# Side-chain replacements in a nanobody against a Roseovarius DUF1330 protein

Our target was a DUF1330 domain-containing protein from Roseovarius: MGARAPHTASQPHQRLKKEVSMSTVMLSQITVKDPEKFQDYLGKSKSVAGRYGAELLYAGQVQDVLHGTPVAHRMIVMVRFPDRAALRGWFDDPEYKAIVPLREAASDQVLVAYSDAS

Our starting binder was a 125-residue nanobody: QVQLQESGGGLVQAGGSLRLSCAASGRTLGIFGAGWFRQAPGKEREFVAAINILINFTKYVDSVKGRFTISRDNSKNTVYLEMNSLKPEDTAVYYCGANNDPDAPLERPDEFDYWGQGTQVTVSS

Co-folded model of the target and the binder:
Amino acid sequence: MGARAPHTASQPHQRLKKEVSMSTVMLSQITVKDPEKFQDYLGKSKSVAGRYGAELLYAGQVQDVLHGTPVAHRMIVMVRFPDRAALRGWFDDPEYKAIVPLREAASDQVLVAYSDAS
Amino acid sequence: QVQLQESGGGLVQAGGSLRLSCAASGRTLGIFGAGWFRQAPGKEREFVAAINILINFTKYVDSVKGRFTISRDNSKNTVYLEMNSLKPEDTAVYYCGANNDPDAPLERPDEFDYWGQGTQVTVSS
Repeated sequence: MGARAPHTASQPHQRLKKEVSMSTVMLSQITVKDPEKFQDYLGKSKSVAGRYGAELLYAGQVQDVLHGTPVAHRMIVMVRFPDRAALRGWFDDPEYKAIVPLREAASDQVLVAYSDAS
Repeated sequence: QVQLQESGGGLVQAGGSLRLSCAASGRTLGIFGAGWFRQAPGKEREFVAAINILINFTKYVDSVKGRFTISRDNSKNTVYLEMNSLKPEDTAVYYCGANNDPDAPLERPDEFDYWGQGTQVTVSS
């Protein structure tokens, strides 16, 4: 499928053999207000997102600010979806919308979608 | 893979204290939860305490609340269980568990992907 290996070609890097998988990464920047509700939200959200091929890439807290203005939220969650349509489908899914009140009770979040730079 | 090693168990008189350690090694990236379970002879593993490492959220079974404290050393990949006011009923093999899933409730053994070998805690009356 694209390069079988980690998406790098083993041949000269010409356009012929490169198969670019357009994927979408969602970055959530999060302040947790209620940890127990937030854990419940994560479970419910993951259940819905799984149907859209979502994959957790990273979750973590701000450790240190190396340069520039600090982000407002101290936790990030990065999730990859196969494409923008999958992410949009998840975000608009009635089951996900049903857990939005829990999301808002548990946290303040900014959710932003990013595309590959291809 | 992740390997977990418990230490700090032993024999102690009722009212005494012990501190258990659970050291993780191997590919520990993506471990979001850790917990302690205990098992007396002939019984199933019983939940004792857990911590969601990402959000620093802790849970305890009611019988140990106020006596036991779970904590983590961010720099050492180590989770601790500080046990105070120990009672004979706390006698068990204590197991450390860990999981890769930030959304796990962390109260049942099947929610943990990795387990240590266990350390014996014996509380004499």

The site had a helical side, from target Pro35 to Lys46, and a strand side that included target Leu56, Ala59, Gln61 and Met75. The binder's CDR1 lay against the strands, CDR3 met the helical side, and CDR2 spanned both.

All structures and binding outcomes here were computed, not measured. Numbering runs sequentially along each chain, not by an antibody scheme. Each variant was built on and compared with the best design so far, the template.

## p.Pro102Phe

We began in CDR3, where binder Pro102 only grazed target Gln39 and Leu42. Phenylalanine here was predicted to make the nanobody bind better, and this variant became the template.

The ring rested against target Lys46, Leu56 and Val77, probably filling space that proline could not reach. Binder Asn52 also gained a hydrogen bond to target Gln39.

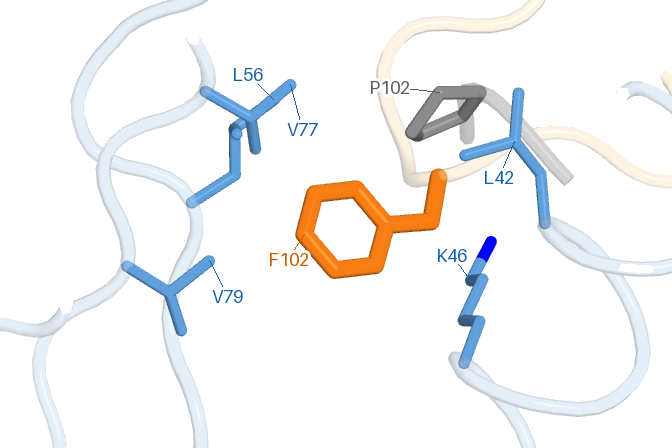
Here p.Pro102Phe is shown with the old binder laid onto the new pose, the old side chain gray, the new one orange, and target Leu42, Lys46, Leu56, Val77 and Val79 blue. In every panel, a dashed line is a polar contact in that particular model; a bond that most other predictions lack is treated as absent in the text.

## p.Leu54Ser

In CDR2, binder Leu54 touched target Ala59, Gly60 and Met75, with a backbone hydrogen bond to Gln61. Our model estimated that serine diminished binding, so leucine stayed.

Serine could not be placed reliably, which left lost hydrophobic packing as a tentative explanation.

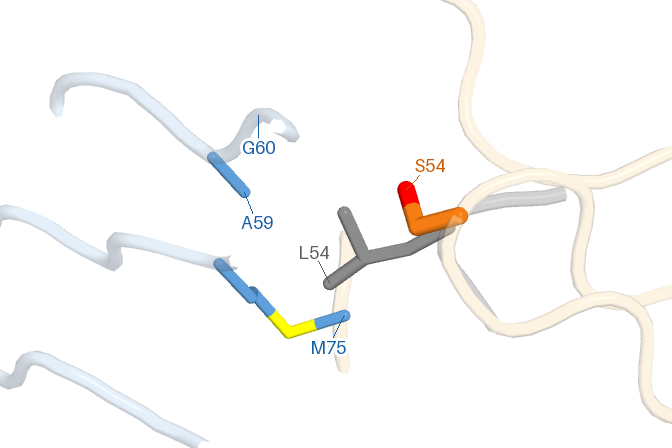
The p.Leu54Ser replacement is shown with target Ala59, Gly60 and Met75.

## p.Phe57Gln

Binder Phe57, also in CDR2, lay across target Pro35, Glu36 and Gln39. Predicted binding placed the glutamine variant below the template, and it was dropped.

Of those partners, glutamine kept only Pro35. A flexible amide probably covered this helical surface less well than a flat ring.

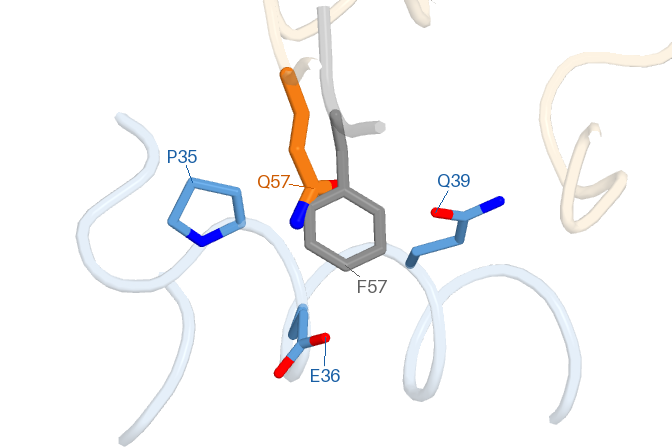
The p.Phe57Gln replacement is shown with target Pro35, Glu36 and Gln39.

## p.Asp103Phe

Back in CDR3, the template's Asp103 leaned on target Leu42. With phenylalanine there, the modelled interaction benefited, and the replacement was carried forward.

Binder Phe103 reached target Leu42, Lys46, Leu56 and Val79, and its backbone hydrogen-bonded to that of target Gly43. Although binder Phe102 gave up target Leu56, this largely nonpolar patch apparently suited a second ring better than a carboxylate.

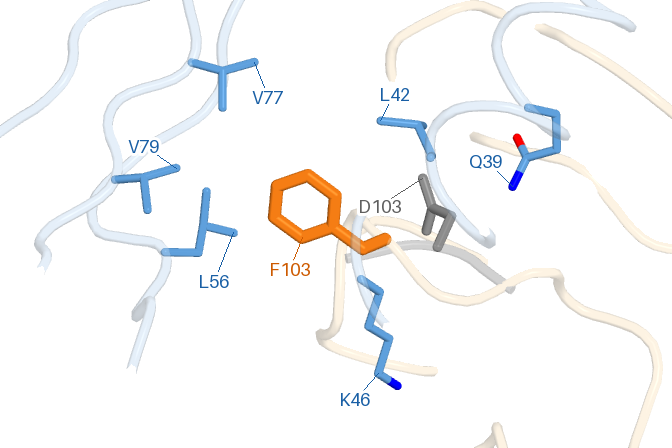
The p.Asp103Phe replacement is shown with target Leu42, Lys46, Leu56 and Val79.

## p.Ile55Phe

Binder Ile55 in CDR2 sat among target Pro35, Phe38 and Met75. From what the model said, phenylalanine likely diminished binding, so isoleucine remained.

The ring added target Gln39 and Leu42 but lost Met75. Its shape may have fitted poorly where helix met strand.

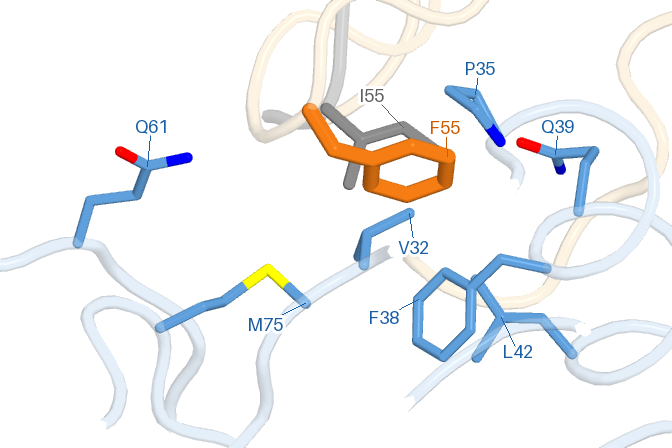
The p.Ile55Phe replacement is shown with target Pro35, Phe38, Gln39, Leu42 and Met75.

## p.Leu54Ile

Isoleucine next replaced binder Leu54, which by now touched target Ala59, Gly60, Gln61 and Met75. In predicted binding, this variant was roughly on par with the template, which was retained.

Isoleucine kept target Gly60, Met75 and the backbone hydrogen bond to Gln61. A similarly sized hydrophobic residue seemed sufficient.

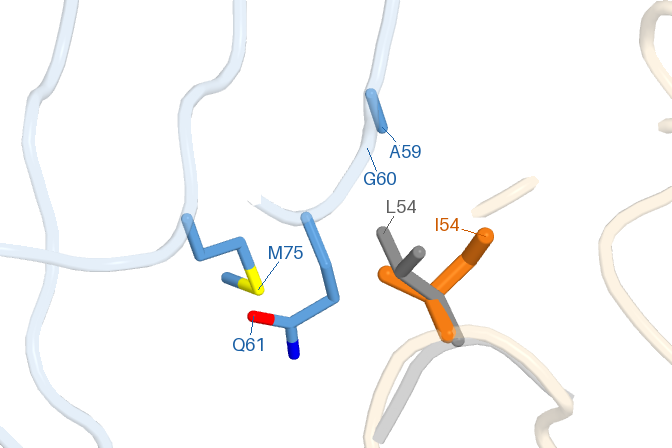
The p.Leu54Ile replacement is shown with target Ala59, Gly60, Gln61 and Met75.

## p.Phe102Lys

Binder Phe102 had settled against target Phe38, Leu42, Ala59, Met75 and Val77. Lysine here was predicted to make the nanobody bind far worse, and it was discarded.

It merely brushed target Lys46. A charged tip was presumably unsuited to the hydrophobic patch that the ring had covered.

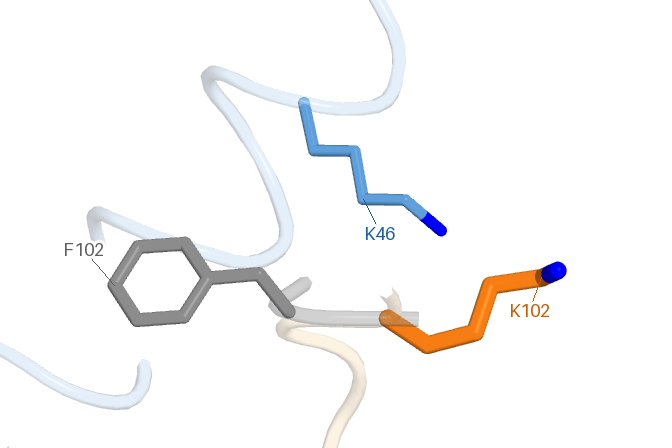
The p.Phe102Lys replacement is shown with target Lys46, the old binder laid onto the new pose.

## p.Phe32Tyr

Over in CDR1, binder Phe32 rested on target Leu56 and Ala59. Our model estimated that tyrosine boosted binding, and it joined the template.

Tyrosine preserved both contacts and added a hydrogen bond to the backbone of target Ala59, while binder Phe103 gained target Val77. The hydroxyl probably supplied a polar anchor at no cost in packing.

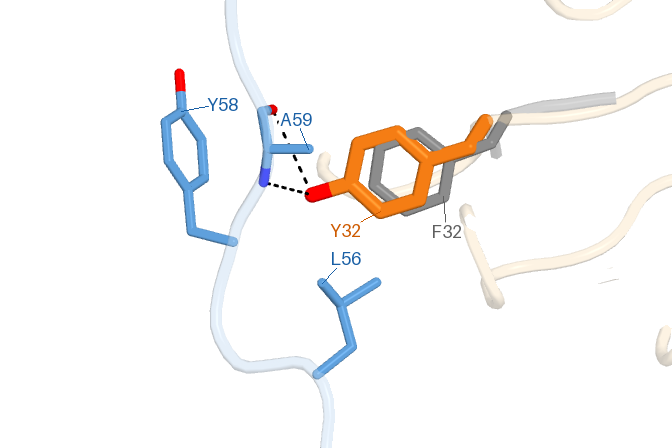
The p.Phe32Tyr replacement is shown with target Leu56, Tyr58 and Ala59.

## p.Ile55Phe on the Tyr32 template

In this template, binder Ile55 still touched target Pro35, Phe38 and Met75. Predicted binding placed the phenylalanine variant far below the template, so isoleucine stayed.

Yet the ring kept all those partners and added target Val32, Gln39 and Leu42. The contacts did not explain the loss, though crowding was one possibility.

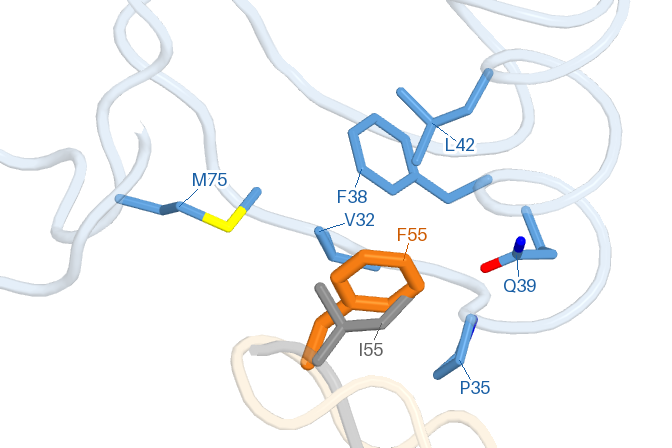
The p.Ile55Phe replacement is shown with target Val32, Pro35, Phe38, Gln39, Leu42 and Met75.

## p.Tyr32Lys

Binder Tyr32 covered target Leu56 and Ala59 and hydrogen-bonded to the latter's backbone. With lysine there, the modelled interaction suffered, and tyrosine was kept.

Lysine still made the hydrogen bond but lost the packing, suggesting that the bond alone could not stand in for the ring.

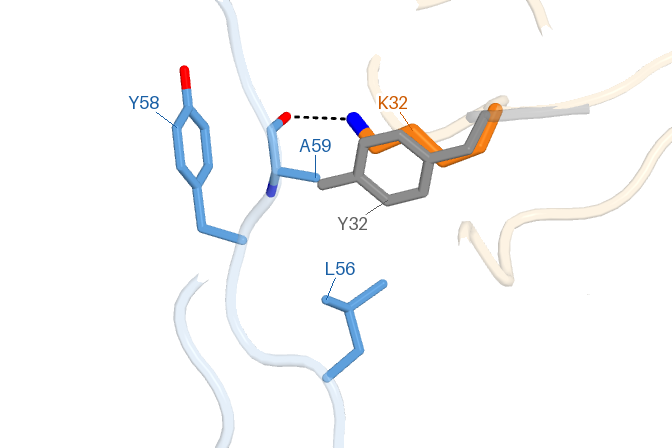
The p.Tyr32Lys replacement is shown with target Leu56, Tyr58 and Ala59.

## p.Phe57Tyr

This replacement added a hydroxyl to binder Phe57, which lay on target Pro35, Glu36 and Gln39. From what the model said, it likely had little effect on binding, and the template stood.

Tyrosine touched the same residues, so the ring appeared to be what counted.

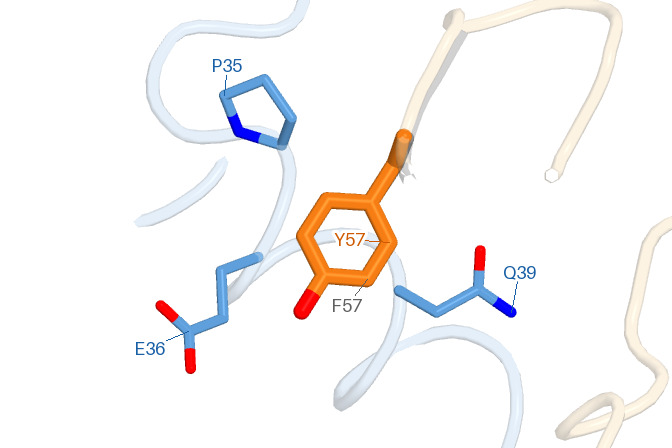
The p.Phe57Tyr replacement is shown with target Pro35, Glu36 and Gln39.

## p.Leu54Glu

Glutamate then replaced binder Leu54, the neighbor of target Ala59, Gly60, Gln61 and Met75. In expected binding, the variant was inferior to the template and was set aside.

Only the backbone hydrogen bond to target Gln61 survived. Together with serine and isoleucine, this pointed to a need for nonpolar bulk.

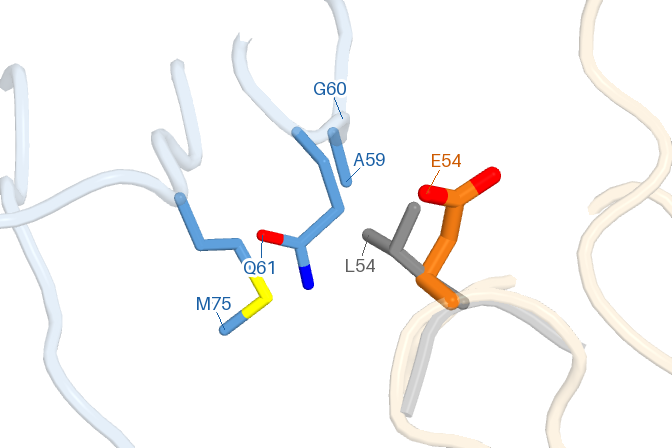
The p.Leu54Glu replacement is shown with target Ala59, Gly60, Gln61 and Met75.

## p.Tyr32Gly

Glycine took the place of binder Tyr32, which contacted target Leu56 and Ala59. This was predicted to make the nanobody bind worse, so tyrosine remained.

Glycine made no lasting contact. Binder Ile31 picked up both target residues, but apparently could not compensate for the ring and its hydrogen bond.

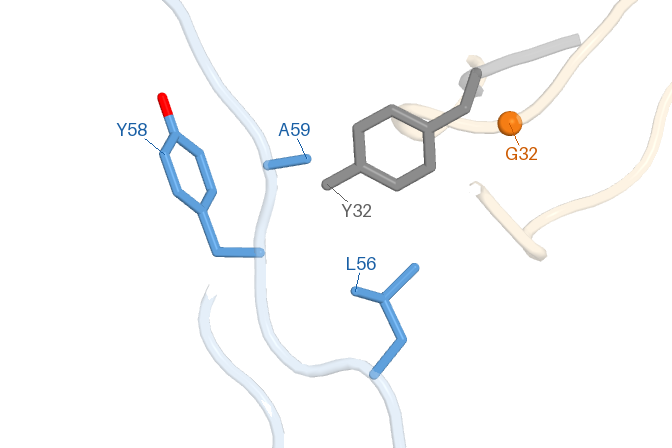
The p.Tyr32Gly replacement is shown with target Leu56, Tyr58 and Ala59.

## p.Asp101Gln

In CDR3, binder Asp101 formed a salt bridge with target Lys46. Our model estimated that glutamine left binding about the same, and aspartate stayed.

Glutamine hydrogen-bonded to that lysine, while binder Phe102 lost target Phe38 and Met75. A neutral polar partner seemed to serve about as well as a charged one.

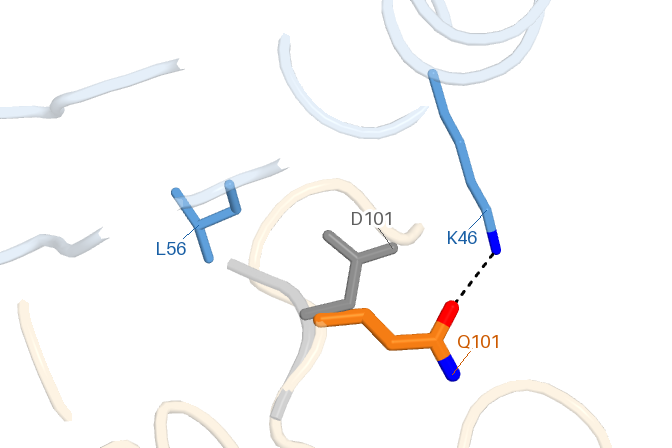
The p.Asp101Gln replacement is shown with target Lys46 and Leu56.

## p.Tyr32Ala

Binder Tyr32, still on target Leu56 and Ala59, was changed to alanine. Computed binding placed this variant below the template, and it was not adopted.

Like glycine, alanine held no stable contact; its methyl group was probably too short to reach the strands.

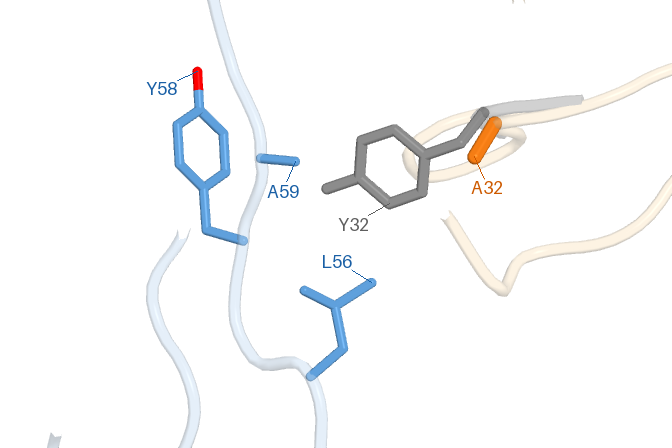
The p.Tyr32Ala replacement is shown with target Leu56, Tyr58 and Ala59.

## p.Phe102Ser

Binder Phe102 touched target Phe38, Leu42, Leu56, Ala59, Met75 and Val77. With serine there, the modelled interaction suffered greatly, and phenylalanine was retained.

Serine found no consistent partner, and binder Phe103 lost target Val77 and Val79. The ring at 102 likely both filled the patch and supported its neighbor.

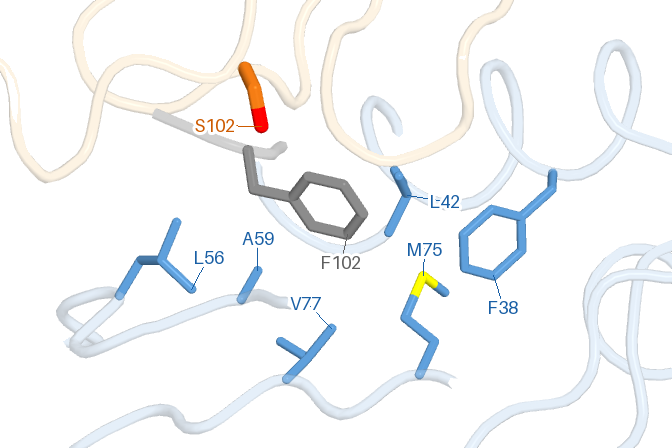
The p.Phe102Ser replacement is shown with target Phe38, Leu42, Leu56, Ala59, Met75 and Val77.

## p.Phe32Tyr + p.Pro102Phe + p.Asp103Phe

The best design carried these three replacements. Its interface was confidently modelled, and its predicted binding was far better than the starting nanobody's.

Its sequence was: QVQLQESGGGLVQAGGSLRLSCAASGRTLGIYGAGWFRQAPGKEREFVAAINILINFTKYVDSVKGRFTISRDNSKNTVYLEMNSLKPEDTAVYYCGANNDFFAPLERPDEFDYWGQGTQVTVSS

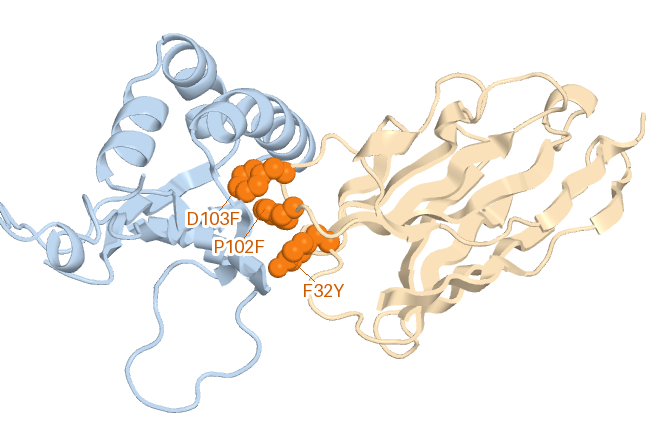
The whole final complex is shown with the target pale blue, the binder pale orange, and the side chains that differ from the start as orange spheres.

So what did this target want? The predictions favored aromatic rings at binder positions 102 and 103, covering the hydrophobic surface between the target's helical and strand sides. At binder position 32 they favored tyrosine, which combined packing with a hydrogen bond to the target backbone.

In CDR2, they favored leucine or isoleucine at 54, isoleucine over phenylalanine at 55, and phenylalanine or tyrosine at 57. Binder position 101 accepted aspartate or glutamine opposite target Lys46. Binder Asn52 and the backbone of Ala104 hydrogen-bonded to target Gln39, but neither position was varied.

The predictions argued against small or charged residues at binder positions 32 and 54, and against glutamine at 57. They argued most strongly against lysine or serine at 102 and, once Tyr32 was present, against phenylalanine at 55, even though that ring touched more of the target.